Scientist: How does a small helical protein grip a surface where greasy side chains lie among charged ones? The target is a DUF6869 domain-containing protein from Stenotrophomonas: MDVIDDLIQADGALAWRVIDGIRRINGSDRVLASLAAGPLEDFLVAHGEDCTSGIEALARHDVQLGRLLLGVWQGRLSEALWARIQSISLTGR

The starting minibinder has 85 residues: SRELLILFAIRVAYLAALLPDPESEEEMDKIIDNTLKSLGLEPTPENRKIGRKAADDVYEEIKEKGDVSGEEIFRLAVKYAKKYA

Modelled complex:
């Protein structure tokens, strides 16, 4: 909790690289659901407004990333940010 | 670099915790080797050991707690990766 929060706040690019790397190694539904409901949600709460355009661009060419984002819950995400994430996950492009 | 080893160990520990058979040596070796390759790290005994020790500690802690969330798995993976890298 404190360690995850520290890592995300100190270096958002590092946290993303971990999440992105894991999904590329194993894109099974179990792994994707675990990432989405856990560290990815926390990452998006902390950095989503800054990163959404980059994530959107990546998802245009990566169906698995769309599936990963589908598992994210609104939770602590702002209404606007959550709507953007849902849009990315549902369009397939 | 230490940052790459931390990334390596986090990914290994996280994936290992989600294995259908967490005691499979074959699947553990595949995770370690694939992750080293993806990061351009040499498959030295030292590097492999860092990933394995992080994964073992995460598994031991999860085993005590039973079913744990992806958030908790990630937190533990970060904790133990930093310990051993």
């Amino acid at each position: 909790m404190d360690v995850i929060d520290d890592l995300i706040q100190a270096d958002g690019a590092l946290a993303w690289r971990v999440i992105d790397g894991i999904r590329r190694i194993n894109g099974s539904d179990r792994v994707l659901a675990s990432l989405a409901a856990g560290p990815l949600e926390d990452f998006l709460v902390a950095h989503g407004e800054d990163c959404t355009s980059g994530i959107e661009a990546l998802a245009r060419h990566d169906v698995q990333l769309g599936r990963l984002l589908l598992g994210v819950w609104q939770g602590r995400l702002s209404e606007a940010l959550w709507a953007r994430i849902q849009s990315i996950s549902l369009t397939g492009r | 670099s230490r940052e790459l080893l931390i990334l390596f160990a986090i990914r290994v520990a996280y994936l290992a915790a989600l294995l259908p058979d967490p005691e499979s040596e074959e699947e553990m070796d595949k995770i370690i080797d694939n992750t080293l390759k993806s990061l351009g790290l040499e498959p030295t005994p030292e590097n492999r050991k860092i990933g394995r020790k992080a994964a073992d500690d995460v598994y031991e802690e999860i085993k005590e707690k039973g079913d744990v969330s992806g958030e908790e798995i990630f937190r533990l993976a970060v904790k133990y990766a930093k310990k051993y890298a």

Colleague: It must shield nonpolar surface from water without leaving charges stranded. Every structure and outcome here is a prediction, with no measured affinity behind it.

Scientist: What does the edit L15T do? Binder Leu15, in helix 1, rests against target Ile22, Ile25, Asn26 and Val31.

Colleague: Predicted affinity falls, and the mutant has no reliable pose. Threonine is probably too small and polar for this mostly nonpolar patch.

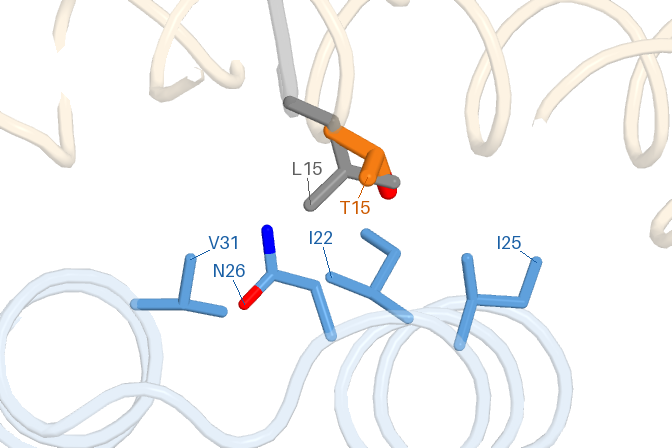
L15T beside target Ile22, Ile25, Asn26 and Val31, with the old side chain gray, the new orange and target residues blue. Each close-up shows one of several predicted models, with close polar atoms joined by dashes; the text goes by what most predictions agree on, which may be fewer bonds.

Scientist: And E3R, E71Y, V78P and K82S together? Binder Glu3 grazes target Leu14. In helix 4, Glu71 meets target Gly38 near Asp42, Val78 touches target Leu7, and Lys82 lacks a steady partner.

Colleague: The predicted effect is negative, with the pose uncertain. Proline may disrupt helix 4, but the edits cannot be judged separately.

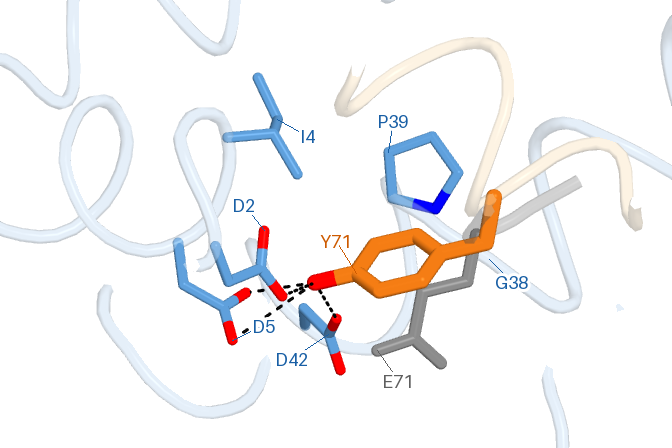
E71Y with target Asp2, Ile4, Asp5, Gly38, Pro39 and Asp42.

Scientist: What about Y14M? In helix 1, Tyr14 contacts target Ile22, Ser34 and Leu35, hydrogen-bonding to the latter two.

Colleague: Predicted affinity holds about level, so tyrosine stays. The pose shifts: methionine meets target Ile22 and Pro39, and binder Pro20 reaches target Arg30, which loses its hydrogen bond to binder Leu18. Gains may offset losses.

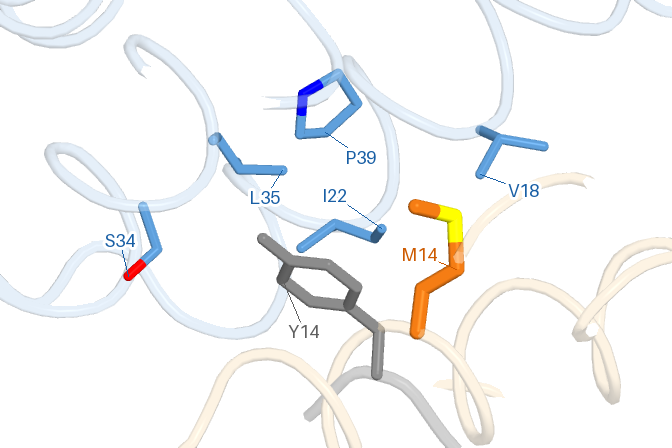
Y14M with target Val18, Ile22, Ser34, Leu35 and Pro39.

Scientist: And R75H? Arg75, in helix 4, leans on target Ile4.

Colleague: The predicted effect is neutral, and the edit is dropped. Histidine makes no lasting contact, suggesting the old one matters little.

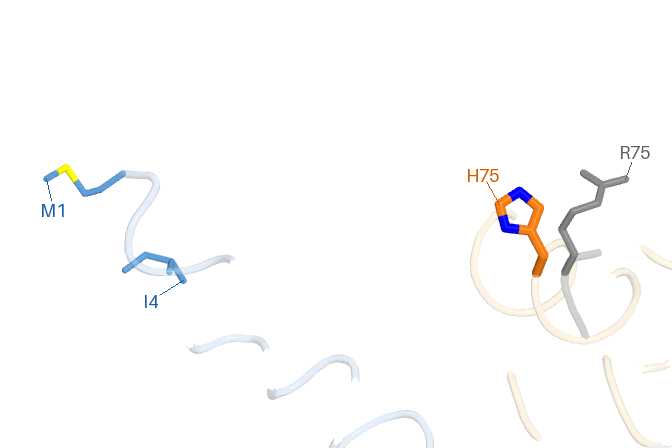
R75H with target Met1 and Ile4.

Scientist: What of Y14F, removing the hydroxyl that bonds to target Ser34 and Leu35?

Colleague: Predicted affinity rises, making this the working design. The ring keeps its neighbors, binder Glu3 gains a salt bridge to target Arg17, and binder Phe74 reaches target Leu7. Perhaps the hydroxyl's bonds do not repay the cost of burying it.

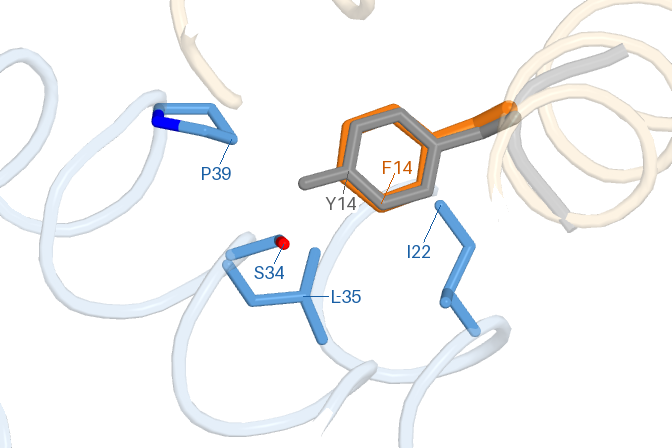
Y14F with target Ile22, Ser34, Leu35 and Pro39.

Scientist: And E71K? Binder Glu71 sits near target Asp42.

Colleague: The predicted effect is strongly positive, and the edit carries forward. Lysine lies against target Gly38 and Asp42, plausibly replacing repulsion with attraction despite target Arg76 nearby. Binder Arg11 and Phe14 also gain target Val18 and Pro39, respectively.

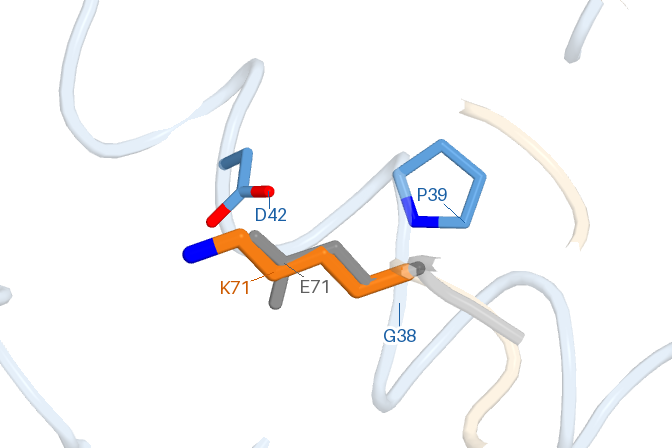
E71K with target Gly38, Pro39 and Asp42.

Scientist: How about L18D, P20A, F74E and R75Q? In helix 1, Leu18 touches target Val31 and Ser34 and bonds through its backbone to target Arg30, which the binder's loop residue Pro20 brushes. In helix 4, Phe74 covers target Ile8, Val18 and Pro39, and Arg75 meets target Ile4.

Colleague: Predicted affinity falls steeply, and no dependable pose emerges. Putting acids against nonpolar surface is a likely cause, though no edit is isolated.

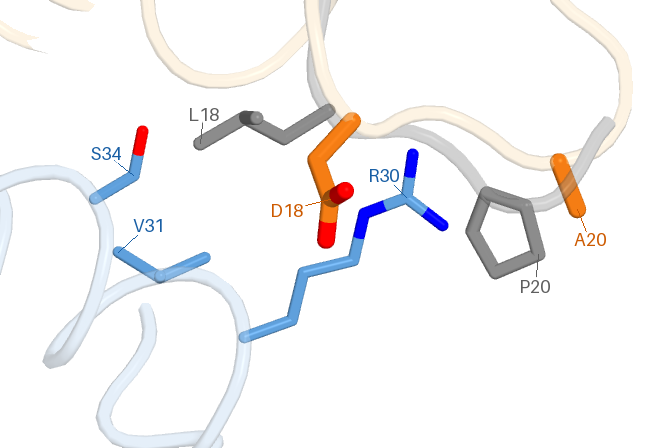
L18D and P20A laid onto the earlier pose, with target Arg30, Val31 and Ser34.

Scientist: And L15F, where leucine sits among target Ile22, Ile25, Asn26 and Val31?

Colleague: The predicted effect is strongly negative. Phenylalanine keeps those neighbors, but binder Arg11, Phe14 and Thr35 each lose a contact, while Phe74 regains target Leu7. The ring may wedge the interface apart.

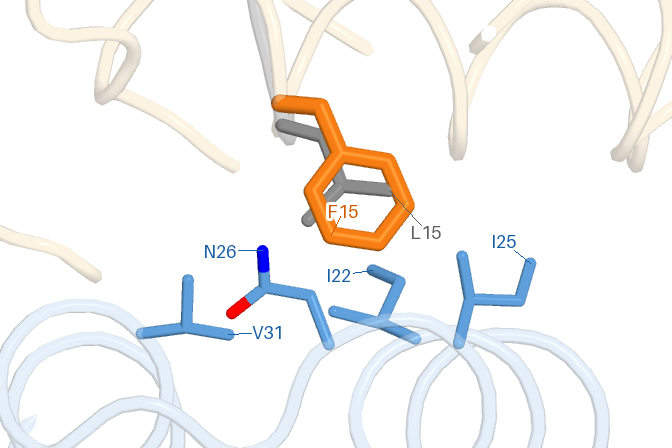
L15F with target Ile22, Ile25, Asn26 and Val31.

Scientist: What about K71E, F74T, R75P and K82R in helix 4? Lys71 meets target Gly38 and Asp42, Phe74 and Arg75 have the partners just described, and Lys82 skims target Asp5.

Colleague: Predicted affinity falls sharply, leaving the pose unresolved. Renewed repulsion, lost aromatic packing and a helix-breaking proline could all contribute.

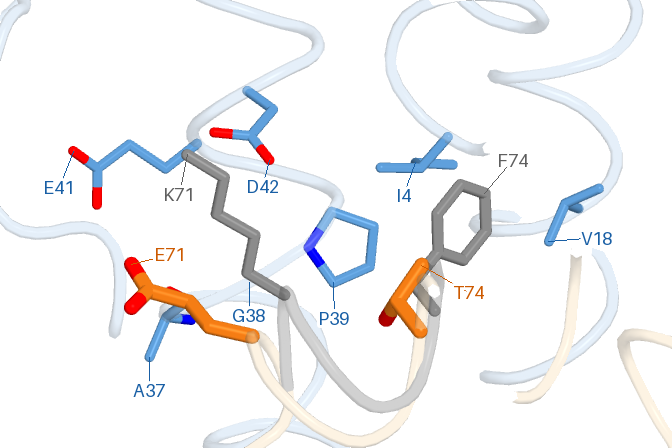
K71E and F74T with target Ile4, Val18, Ala37, Gly38, Pro39, Glu41 and Asp42.

Scientist: And P22G, T35S, S38I and K49R? In helix 2, Thr35 contacts target Ile25 and Ser38 grazes it. Binder Pro22, in a loop, and Lys49, in helix 3, have no steady partners.

Colleague: The predicted effect is positive, so all four join the working design. Ile38 now presses on target Ile25 while Ser35 hardly reaches it, and binder Glu3 loses its salt bridge. The added nonpolar packing may help, but no single edit can take the credit.

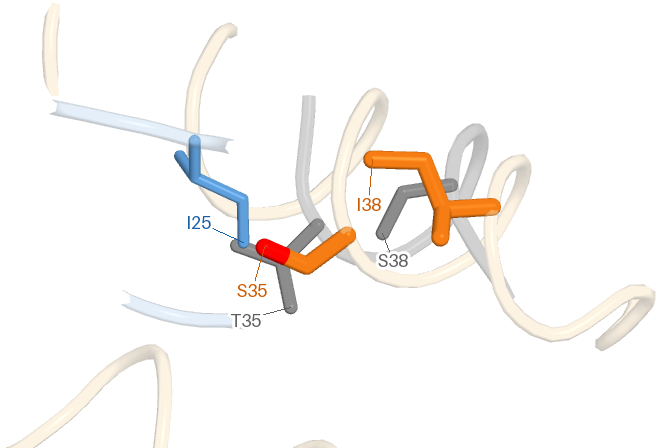
T35S and S38I with target Ile25.

Scientist: What does R11L do? In helix 1, Arg11 lies along target Val18, Gly21 and Ile22 and hydrogen-bonds to the backbone of target Arg17.

Colleague: Predicted affinity falls. Leucine touches target Val18, Ile22 and Ile25, and binder Asn34 and Ile38 add contacts, but these apparently cannot replace arginine's reach and hydrogen bond.

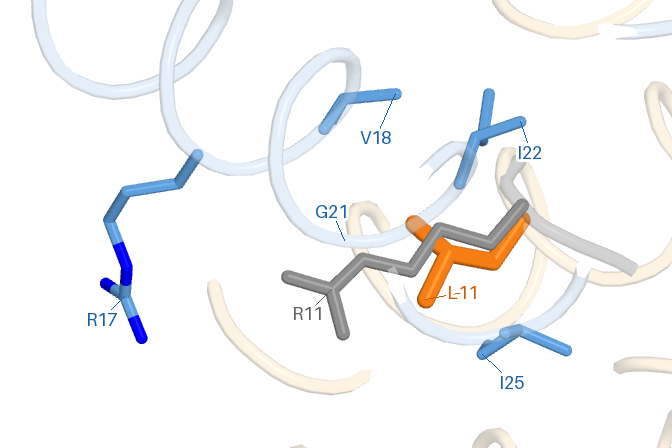
R11L with target Arg17, Val18, Gly21, Ile22 and Ile25.

Scientist: And K71Y? In the working design, Lys71 touches target Gly38 and forms salt bridges with target Glu41 and Asp42.

Colleague: This mutant has a large negative predicted effect. Tyrosine contacts those residues and target Ala37, even hydrogen-bonding to Glu41, but the salt bridges vanish. Charge seems to matter more than coverage here.

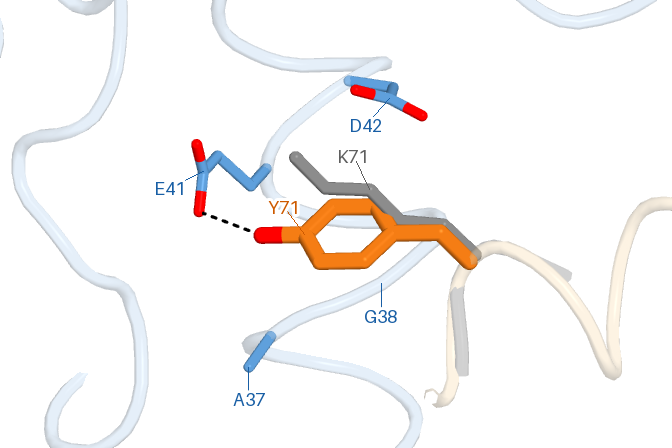
K71Y with target Ala37, Gly38, Glu41 and Asp42.

Scientist: What about P20I, at the loop proline that brushes target Arg30?

Colleague: Predicted affinity is essentially unchanged, so proline remains. Isoleucine finds no stable partner. Binder Leu19 gains target Asn26 and Val31, perhaps balancing contacts lost by binder Arg11 and Leu15.

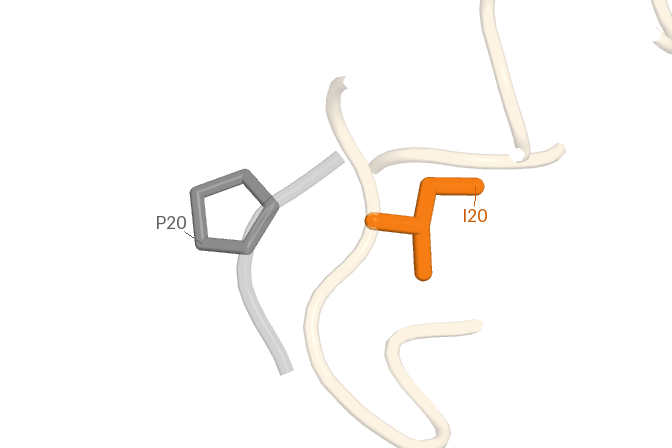
P20I, with the old binder laid onto the new pose and no target residue close enough to draw.

Scientist: And L7K? Binder Leu7, in helix 1, sits against target Leu14, Arg17 and Val18.

Colleague: Predicted affinity falls a long way. Lysine retains target Leu14 and Val18 but brings positive charge near Arg17, where repulsion is likely. Binder Arg11 also loses target Val18.

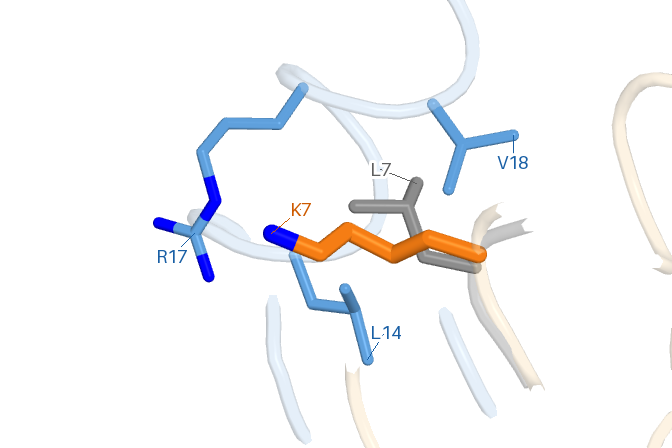
L7K with target Leu14, Arg17 and Val18.

Scientist: How about L4D, F14W, L18E and G70Q? Binder Leu4 skims target Arg17, and binder Gly70 skims target Ser34, Gly38 and Pro39. Phe14 contacts target Ile22, Ser34, Leu35 and Pro39, while Leu18 meets target Arg30, Val31 and Ser34.

Colleague: The predicted effect is heavily negative, with no trustworthy pose. Tryptophan may crowd its site and glutamate may spoil nonpolar packing, but their shares are unknown.

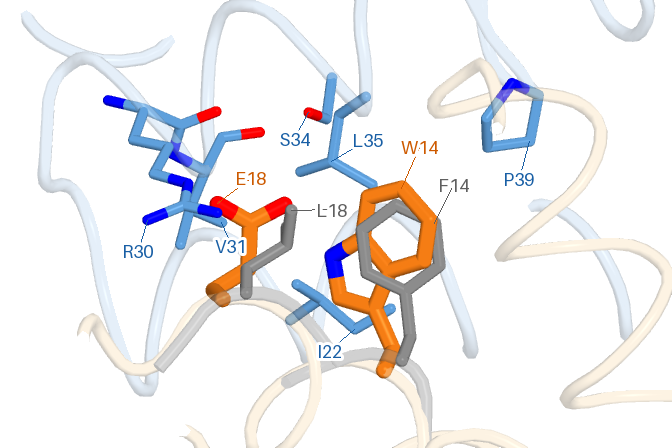
F14W and L18E laid onto the earlier pose, with target Ile22, Arg30, Val31, Ser34, Leu35 and Pro39.

Scientist: And R75G? Binder Arg75 now just grazes target Asp5.

Colleague: Predicted affinity scarcely moves, and arginine stays. Glycine grazes the same residue, although binder Lys71 loses target Gly38 and its bridge to Glu41. Its remaining bridge to Asp42 may suffice.

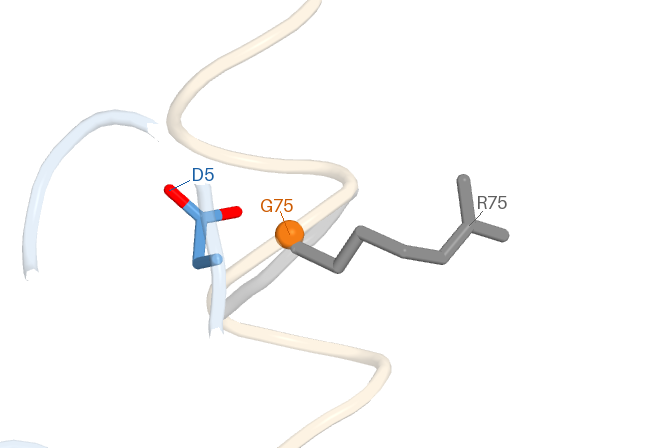
R75G with target Asp5.

Scientist: What of L7F, replacing the leucine against target Leu14, Arg17 and Val18?

Colleague: There is a large fall in predicted affinity. The ring keeps those partners, but binder Glu3, Arg11 and Phe14 lose target Leu14, Val18 and Pro39, respectively. Extra bulk probably disturbs how helix 1 sits.

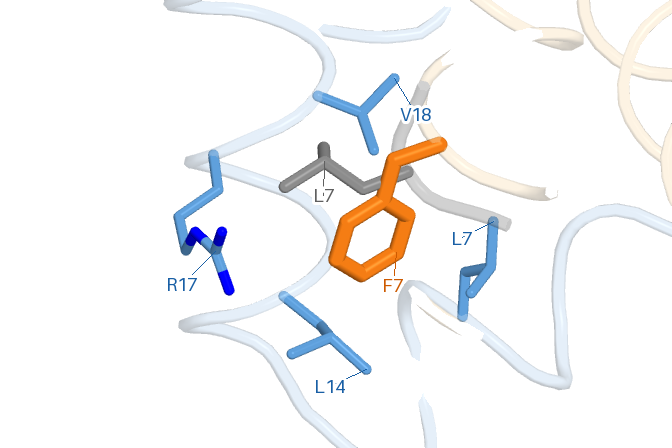
L7F with target Leu7, Leu14, Arg17 and Val18.

Scientist: Which design comes out best overall?

Colleague: The one carrying Y14F, E71K, P22G, T35S, S38I and K49R. Its interface is confidently modelled, and its predicted affinity is far above the start's: SRELLILFAIRVAFLAALLPDGESEEEMDKIIDNSLKILGLEPTPENRRIGRKAADDVYEEIKEKGDVSGKEIFRLAVKYAKKYA

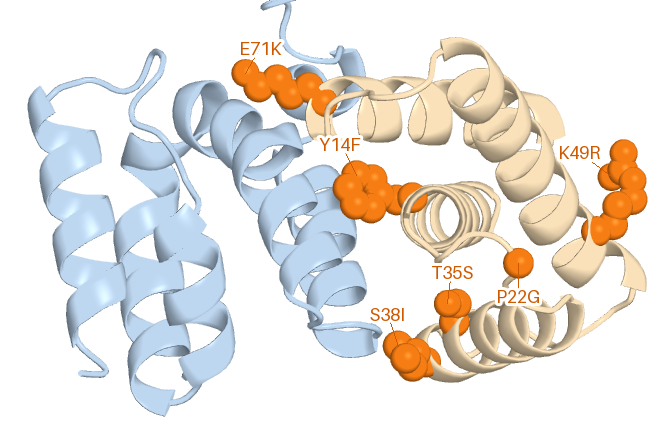
The final complex, with the target pale blue, the binder pale orange and side chains that differ from the start as orange spheres.

Scientist: So what does this target want from a binder?

Colleague: The predictions favor a closely fitted nonpolar face on binder helix 1, with leucine at 7 and 15 and phenylalanine at 14, plus Arg11 to reach the target backbone. Binder Ile10, Leu18, Ile38, Phe74 and Val78 extend that packing, though none is tested alone. At binder position 71 they favor a positive side chain, lysine, facing target Glu41 and Asp42, while binder positions 20 and 75 tolerate the single edits tried.

They argue against bulky rings at 7 or 15, positive charge at 7, a small polar residue at 15, leucine at 11, and glutamate or tyrosine at 71. Less certainly, since those edits come in groups, they disfavor acids on the nonpolar face and proline within helix 4.